The target was the formate hydrogenlyase maturation protein HycH from Gammaproteobacteria.

Target sequence: MADQVFFYRLSRKFVDEQFDVPEEAKEVMYYSLAIGHHLGIVDCLSADLVCPLTGYRDWVAKLPEGSEARRKMEGFLTFGEITVYREHCHMLACAFDRLRKAQGVLDEQQLGWTDTFMDQLTALYNDPHMYLMVRSR

Starting antibody Fv, numbered sequentially along each chain: VH: EVQLVQSGAEVKKPGESLKISCKGSGYKFTFYIIGWVRQMPGKGLEWMGMIRPSNSETYYSEKFKVQVTISADKSISTAYLQWSSLKASDTAMYYCAREGSMPLEPLGYWGQGTLVTVSS VL: DIVMTQTPLSLSVTPGQPASISCRSSQSLVDSDGFTGLHWYLQKPGQSPQLLIYEASNRYSGVPDRFSGSGSGTDFTLKISRVEAEDVGVYYCMQSLNNIYTFGQGTKVEIK

Predicted structure:
Amino acid sequence: MADQVFFYRLSRKFVDEQFDVPEEAKEVMYYSLAIGHHLGIVDCLSADLVCPLTGYRDWVAKLPEGSEARRKMEGFLTFGEITVYREHCHMLACAFDRLRKAQGVLDEQQLGWTDTFMDQLTALYNDPHMYLMVRSR
Amino acid sequence: EVQLVQSGAEVKKPGESLKISCKGSGYKFTFYIIGWVRQMPGKGLEWMGMIRPSNSETYYSEKFKVQVTISADKSISTAYLQWSSLKASDTAMYYCAREGSMPLEPLGYWGQGTLVTVSS
Amino acid sequence: DIVMTQTPLSLSVTPGQPASISCRSSQSLVDSDGFTGLHWYLQKPGQSPQLLIYEASNRYSGVPDRFSGSGSGTDFTLKISRVEAEDVGVYYCMQSLNNIYTFGQGTKVEIK
């Protein structure tokens, strides 16, 4: 079985703005936040992008060597997980936009992953409660 | 293939209500902020406000804050601009606009405009 | 709301010559992340506006390289290195800081 890479779009709105959460609901909220991608989250969680690990590695390797974007994405390969916040969006978006516009660099599948990732980065940038988590499960 | 298609031109009388629409297609509607821009005849562009469709959060220019309501129906990928009581001074072209294909590109895609004429 | 002031408000240019448009904001447009919320738009006669430059100096997709933006803080400039007939229209600067946007008054560019 090939390992997969999941790009979860997470929201902190329930935690940040719902300060009077009922006591009986707190355990569900805690578990949802702690495991992110496995349970129905109390608020909206979505794995909008899923790609094979080998595909992820090949895709990331097409980013310019030594670039901040490549280092950030390679962090998943090194540590098994990365988190993308609003401050990362512009740097990543610029790098991947340049990559998708380069003739003959990305194949159709990688272009699809790039377009989906760009949608996620835009959603992240526009919603202060949102962040991404890239995980193997 | 991102498209913003606005509702057709309107001719109204002062005091009437109006709700114009902007339908987004070719993208994930809830991921992108939609704004509204007014252009009075022979005048410049005026930003009116915007909505984040994922949670209905709205932001308004101080000038328009109590004059219009911005809303969205994410089930049909449509944003709205609404007046409870039109004035002759509301005669203008109204554009909706979405941000561009990446972050920090505000108002990158524009609708065709909706002409609203308010006269007695 | 942040006030955006453009100069000049009207500009007549001989084809092939450069044009320069200034935009000044009432406060700095640099956000807490260090990005500059200043953008340039063109509205050609009878058309919807179109984005030309985002974040002061970045050309939007499909915009010719004769268009360039510069400036920082409160003072910004749009330059057209060689004005062509299709460049006529009204140019607007716009700020996007703090989720409340503001357009400048517009600069009408005509060919003489």

All structures and judgements of binding reported here were predicted computationally, and none was measured.

## Round 1: Heavy 54 and light 33

Heavy Ser54Pro changed a residue with no consistent target contact, while light Asp33Pro removed a salt bridge to target Arg86. By the model, the variant was far less likely to bind than the starting design, which remained the baseline. No reliable pose emerged. The lost charge pair may have mattered, although either proline could also have distorted its loop.

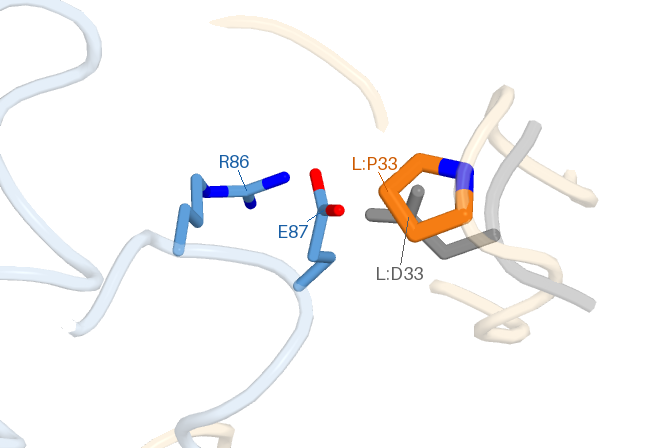
Light Asp33Pro, with the old side chain in gray, the new in orange, and target Arg86 and Glu87 in blue. Here and below, any dashes link polar atoms that lie close in one sampled model; only those that persist from model to model count as bonds in the text.

## Round 2: Heavy 31 and light 35

Heavy Phe31Asn was combined with light Phe35Tyr. The heavy-chain ring had rested against target Arg9, Asp119 and Ala123, and the light-chain ring against target His90. The model rated the pair less likely to bind and could not place it with confidence. Asparagine perhaps covered too little surface, but the two effects were not separated.

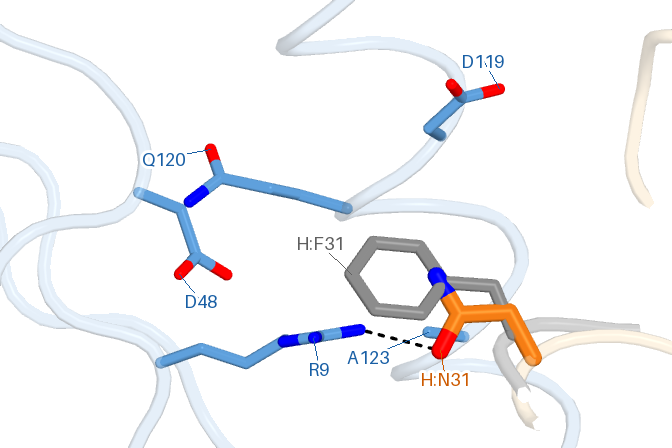
Heavy Phe31Asn with target Arg9, Asp119 and Ala123.

## Round 3: Heavy 31 and light 55

Heavy Phe31Ser removed the same ring from target Arg9, Asp119 and Ala123, and light Glu55Asp shortened a residue without a stable target partner. Binding was predicted to be less likely. The pose was unresolved, though the result was consistent with a need for the ring's packing.

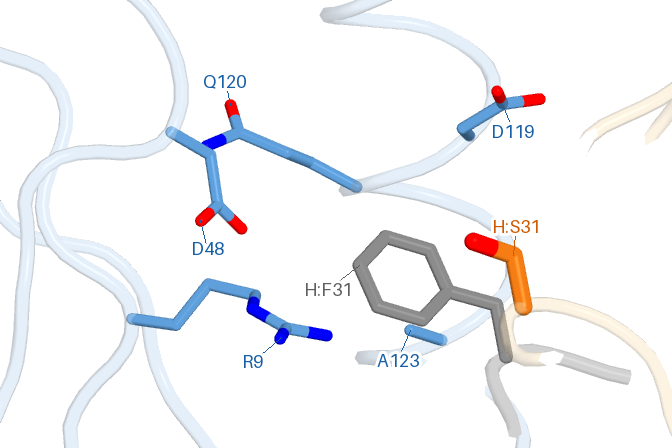
Heavy Phe31Ser beside target Arg9, Asp119 and Ala123.

## Round 4: Heavy 31

Heavy Phe31Trp, made alone, enlarged the ring that met target Arg9, Asp119 and Ala123. This variant was less likely to bind, according to the model, and had no dependable pose. Aromatic character alone appeared insufficient, suggesting that the site suited the size and shape of phenylalanine.

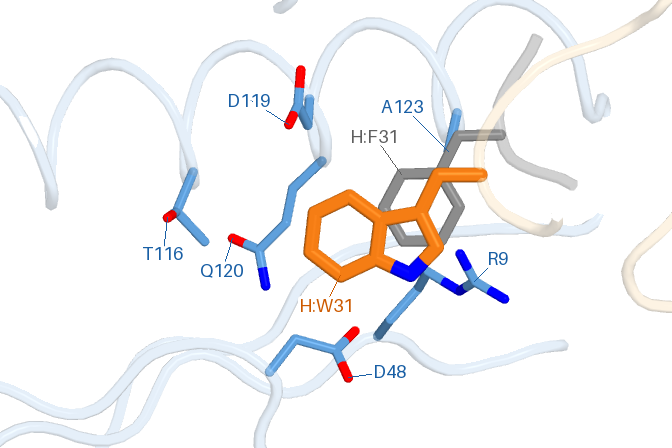
Heavy Phe31Trp with target Arg9, Thr116, Asp119 and Ala123.

## Round 5: Heavy 99 and light 55

Heavy Glu99His replaced a hydrogen-bond partner of target Asn126, and light Glu55Tyr put a ring where there had been no regular contact. The predicted likelihood of binding fell sharply, and no trustworthy pose was obtained. Histidine may have lacked the geometry for that hydrogen bond, or the tyrosine may have crowded the interface.

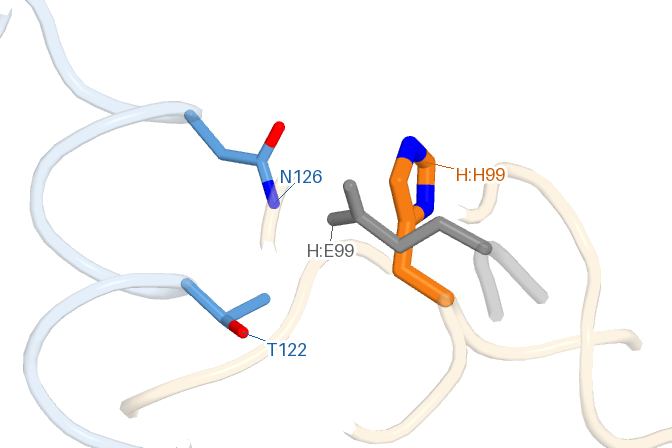
Heavy Glu99His with target Thr122 and Asn126.

## Round 6: Heavy 104

Heavy Leu104Trp enlarged a CDR-H3 residue that lay against target His90 and Tyr125. The model judged it less likely to bind. With no settled pose, the cause was uncertain, but the rigid indole was possibly too bulky for the space beside these helical residues.

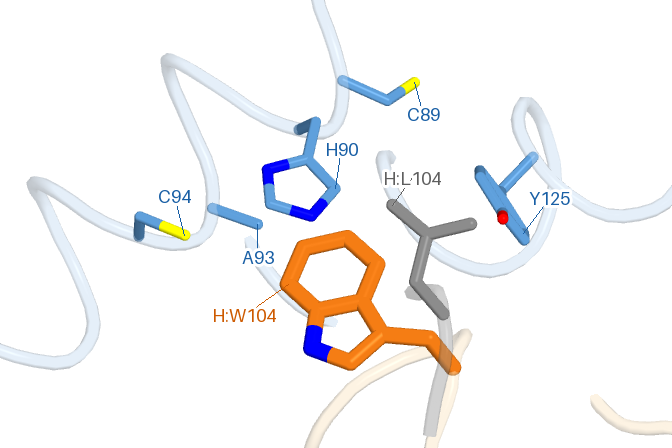
Heavy Leu104Trp near target His90, Ala93 and Tyr125.

## Round 7: Heavy 33 and light 61

Heavy Ile33Asp put a charge where isoleucine had packed against target Asn126, and light Ser61Thr altered a residue that only grazed target Lys101. Together they made binding much less likely in the model, with no clear pose. The cost of burying a carboxylate was a plausible cause, although that mutation was not isolated.

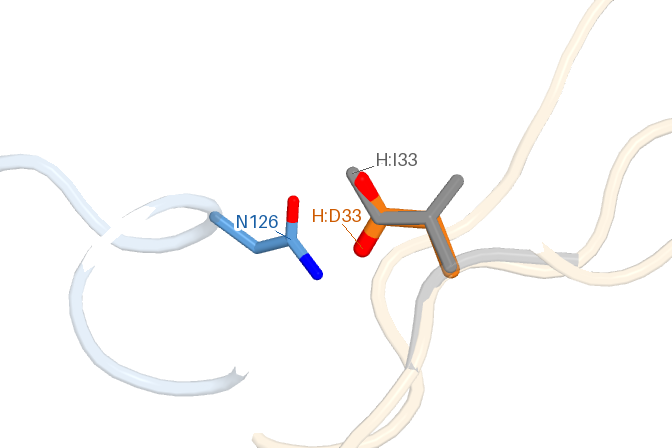
Heavy Ile33Asp with target Asn126, the variant superimposed on the baseline pose.

## Round 8: Heavy 99 and light 33

Heavy Glu99Thr shortened the residue hydrogen-bonded to target Asn126, while light Asp33Glu lengthened the one paired with target Arg86. The variant was far less likely to bind, by the model, and its placement was uncertain. Both polar contacts may have depended on side-chain reach, and either mutation could have been responsible.

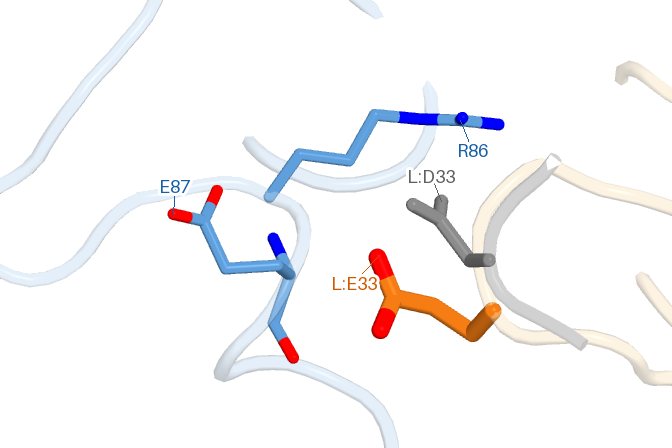
Light Asp33Glu beside target Arg86 and Glu87.

## Round 9: Heavy 99

Heavy Glu99Gln exchanged the carboxylate bonded to target Asn126 for an amide. The model found this design more likely to bind, and it became the baseline. Glutamine kept the hydrogen bond. Unlike histidine or threonine, it preserved the length and shape of glutamate, and being neutral it probably cost less to withdraw from water.

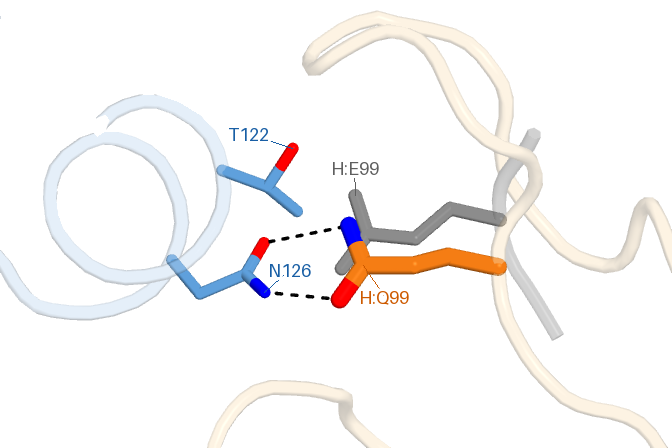
Heavy Glu99Gln with target Thr122 and Asn126.

## Round 10: Heavy 32

Heavy Tyr32Gln replaced a residue that hydrogen-bonded to target Asp119 and packed against it and Thr122. Predicted binding was essentially unchanged, so tyrosine was kept. Glutamine bonded to the backbone of target Asp119 and still touched Thr122. Heavy Phe31 lost its contacts with target Ala123 and Asn126, but new salt bridges, from heavy Arg52 to target Asp127 and light Asp31 to target Arg86, may have compensated.

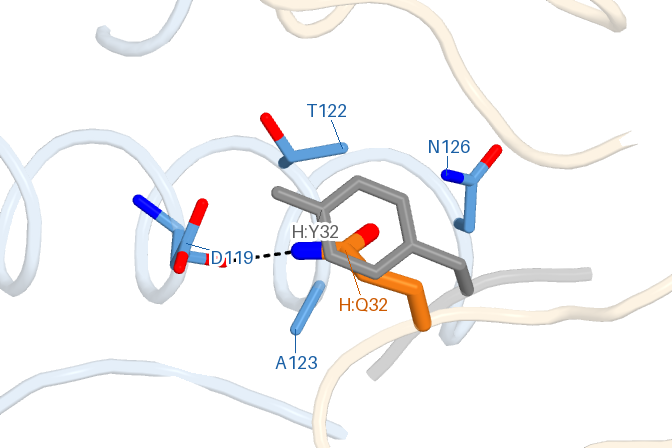
Heavy Tyr32Gln with target Asp119, Thr122, Ala123 and Asn126.

## Round 11: Heavy 31 and 103

Heavy Phe31Lys was paired with heavy Pro103Val. The phenylalanine had covered target Arg9, Asp119, Gln120 and Ala123, and the proline had met target Ala93 and Tyr125. The model made this pair less likely to bind, and it was dropped. In a shifted pose, lysine kept a backbone hydrogen bond to target Asn126 but packed only against Ala123, while valine touched target His90 and Tyr125. Heavy Tyr32 also lost its bond to target Asp119. Looser CDR-H1 packing was a possible explanation, though neither mutation was tested alone.

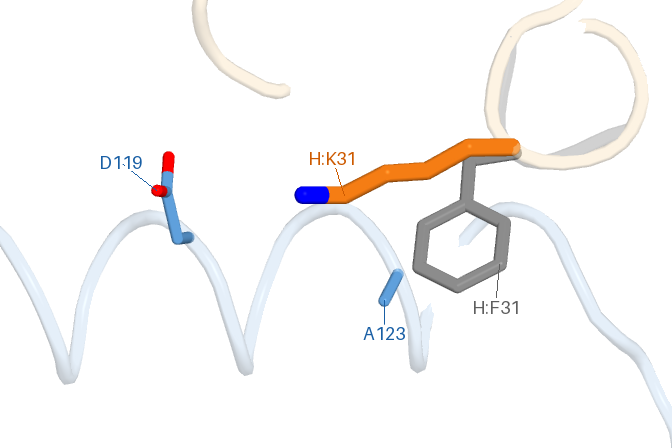
Heavy Phe31Lys with target Asp119 and Ala123, the old binder superimposed on the new pose.

## Round 12: Heavy 101 and light 35

Heavy Ser101Arg extended a residue that had only brushed target Arg100, Met118 and Thr122, and light Phe35Tyr added a hydroxyl to the ring against target His90. Binding became more likely by the model, and both mutations entered the baseline. The arginine formed a salt bridge with target Asp115 and lay against Met118, despite the nearby positive charge of target Arg100. The tyrosine stayed against target His90, which gained a hydrogen bond from light Glu55. Either site could have supplied the benefit.

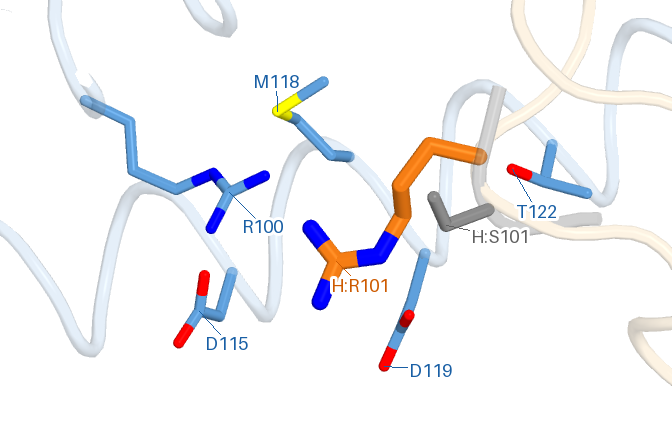
Heavy Ser101Arg with target Arg100, Asp115 and Met118.

## Round 13: Heavy 52

Heavy Arg52Ile removed a CDR-H2 side chain that leaned on target Asn126 and hydrogen-bonded to its backbone. The resulting design was modelled as more likely to bind and was carried forward. Isoleucine scarcely reached that asparagine, but heavy Phe31 gained packing with target Gln120, and heavy Pro103 with target Thr122. The local contacts did not explain the gain, though a smaller residue may have let neighbouring loops settle closer.

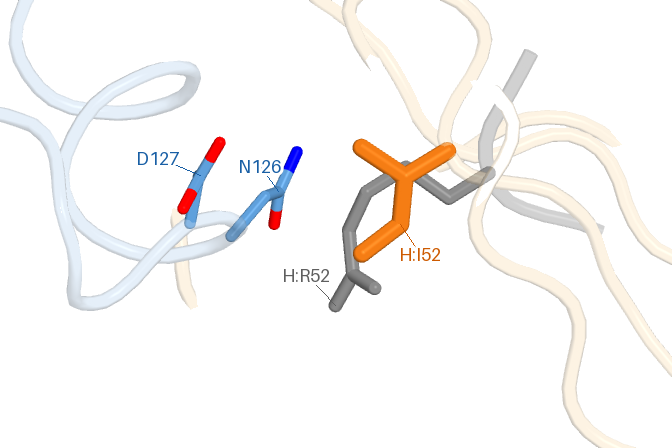
Heavy Arg52Ile beside target Asn126 and Asp127.

## Round 14: Light 55

Light Glu55Ser shortened a residue that now touched and hydrogen-bonded to target His90. The variant was about as likely to bind, by the model, and was not adopted. Serine made no lasting target contact, which suggested that the glutamate's bond was dispensable.

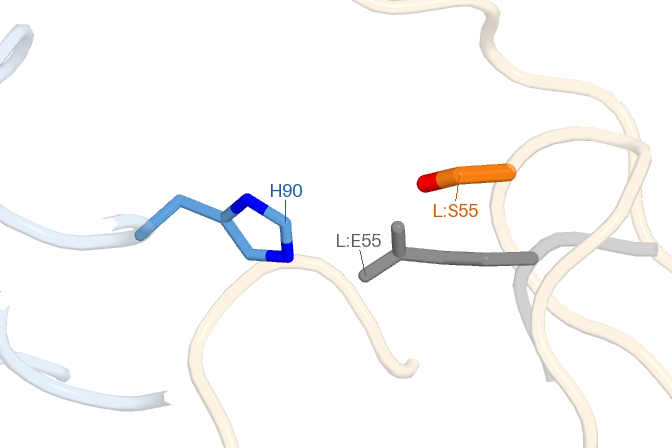
Light Glu55Ser with target His90.

## Round 15: Heavy 33 and 55

Heavy Ile33Ser trimmed a residue packed against target Asn126, and heavy Asn55Arg lengthened one in marginal contact with target Asp127. The predicted chance of binding hardly moved, and the baseline stood. Arginine formed a salt bridge with target Asp127 and touched Pro128, whereas serine only skimmed Asn126. Heavy Met102 and Leu104 lost packing with target Cys94 and Tyr125, respectively, so gains and losses may have cancelled.

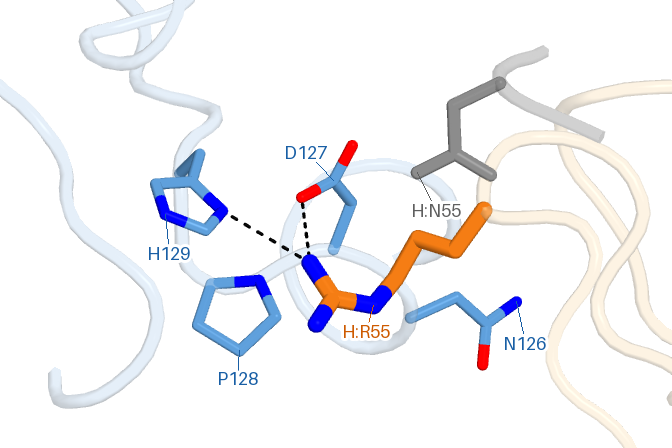
Heavy Asn55Arg with target Asn126, Asp127, Pro128 and His129.

## Round 16: Heavy 28

Heavy Lys28Glu reversed the charge of a residue in glancing contact with target Thr116 and Asp119. Binding was neither more nor less likely in the model, and lysine was retained. Glutamate found no stable target partner, as might be expected at the rim of the interface.

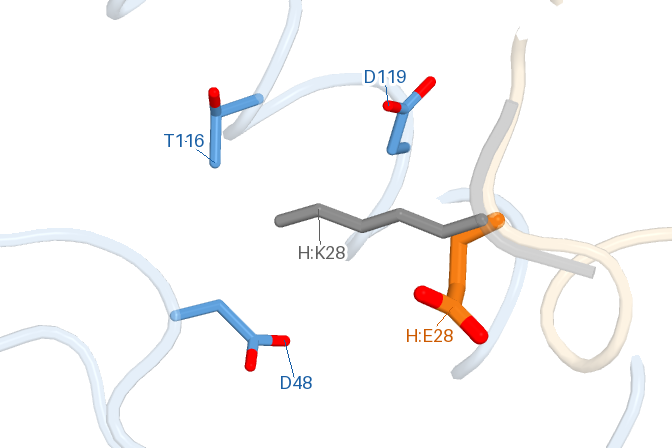
Heavy Lys28Glu with target Asp48, Thr116 and Asp119.

## Round 17: Heavy 101

Heavy Arg101Lys replaced an arginine that, in the current baseline, lay near target Arg100 without its earlier salt bridge. The model rated the two designs about equally likely to bind, and arginine stayed. Lysine formed salt bridges with target Asp115 and Asp119 and packed against Met118. These contacts brought no evident advantage, perhaps because desolvation offset the charge pairing.

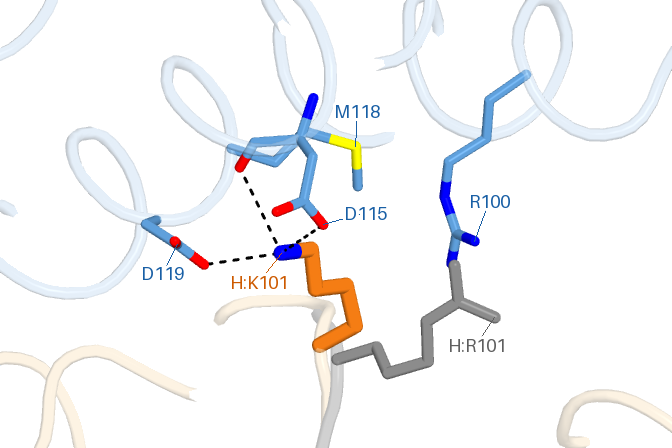
Heavy Arg101Lys with target Arg100, Asp115, Met118 and Asp119.

## What the predictions favored

The best design carried heavy Arg52Ile, Glu99Gln and Ser101Arg together with light Phe35Tyr. By the model, it was far more likely to bind than the starting design, and its interface was predicted with moderate confidence.

Final sequence: VH: EVQLVQSGAEVKKPGESLKISCKGSGYKFTFYIIGWVRQMPGKGLEWMGMIIPSNSETYYSEKFKVQVTISADKSISTAYLQWSSLKASDTAMYYCARQGRMPLEPLGYWGQGTLVTVSS VL: DIVMTQTPLSLSVTPGQPASISCRSSQSLVDSDGYTGLHWYLQKPGQSPQLLIYEASNRYSGVPDRFSGSGSGTDFTLKISRVEAEDVGVYYCMQSLNNIYTFGQGTKVEIK

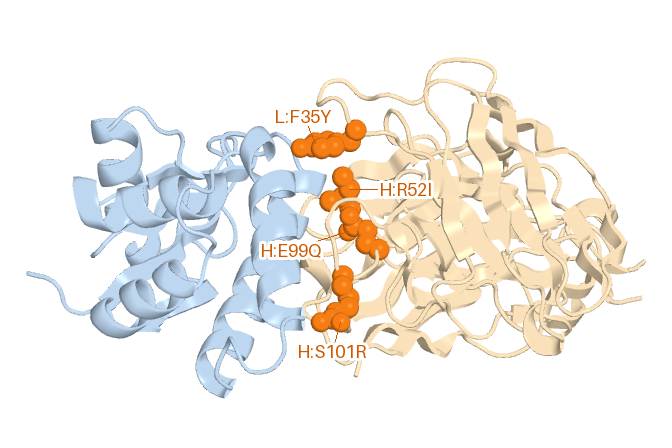
The whole final complex, with the target in pale blue, the binder in pale orange and side chains that differ from the start as orange spheres.

The predictions favored closely fitted packing on a largely helical surface of HycH. Heavy Phe31 covered target Arg9, Asp119, Gln120 and Ala123, and every variant that replaced it fared worse. Nonpolar heavy Met102, Pro103 and Leu104 covered the patch around target His90, Ala93, Cys94 and Tyr125. Near target Asn126, single mutations supported two neutral residues: a hydrogen-bonding glutamine at heavy 99 and isoleucine in place of arginine at heavy 52. A long basic residue at heavy 101 and tyrosine at light 35, against target His90, were favored jointly, while aspartate at light 33 maintained the salt bridge to target Arg86.

The predictions disfavored tryptophan at heavy 31 or 104. Less certainly, because the mutations came in pairs, they also disfavored aspartate at heavy 33, proline at heavy 54, histidine or threonine at heavy 99, and replacement of light Asp33. Heavy 28, heavy 32 and light 55 each tolerated a substitution, and extra salt bridges did not by themselves make predicted binding more likely.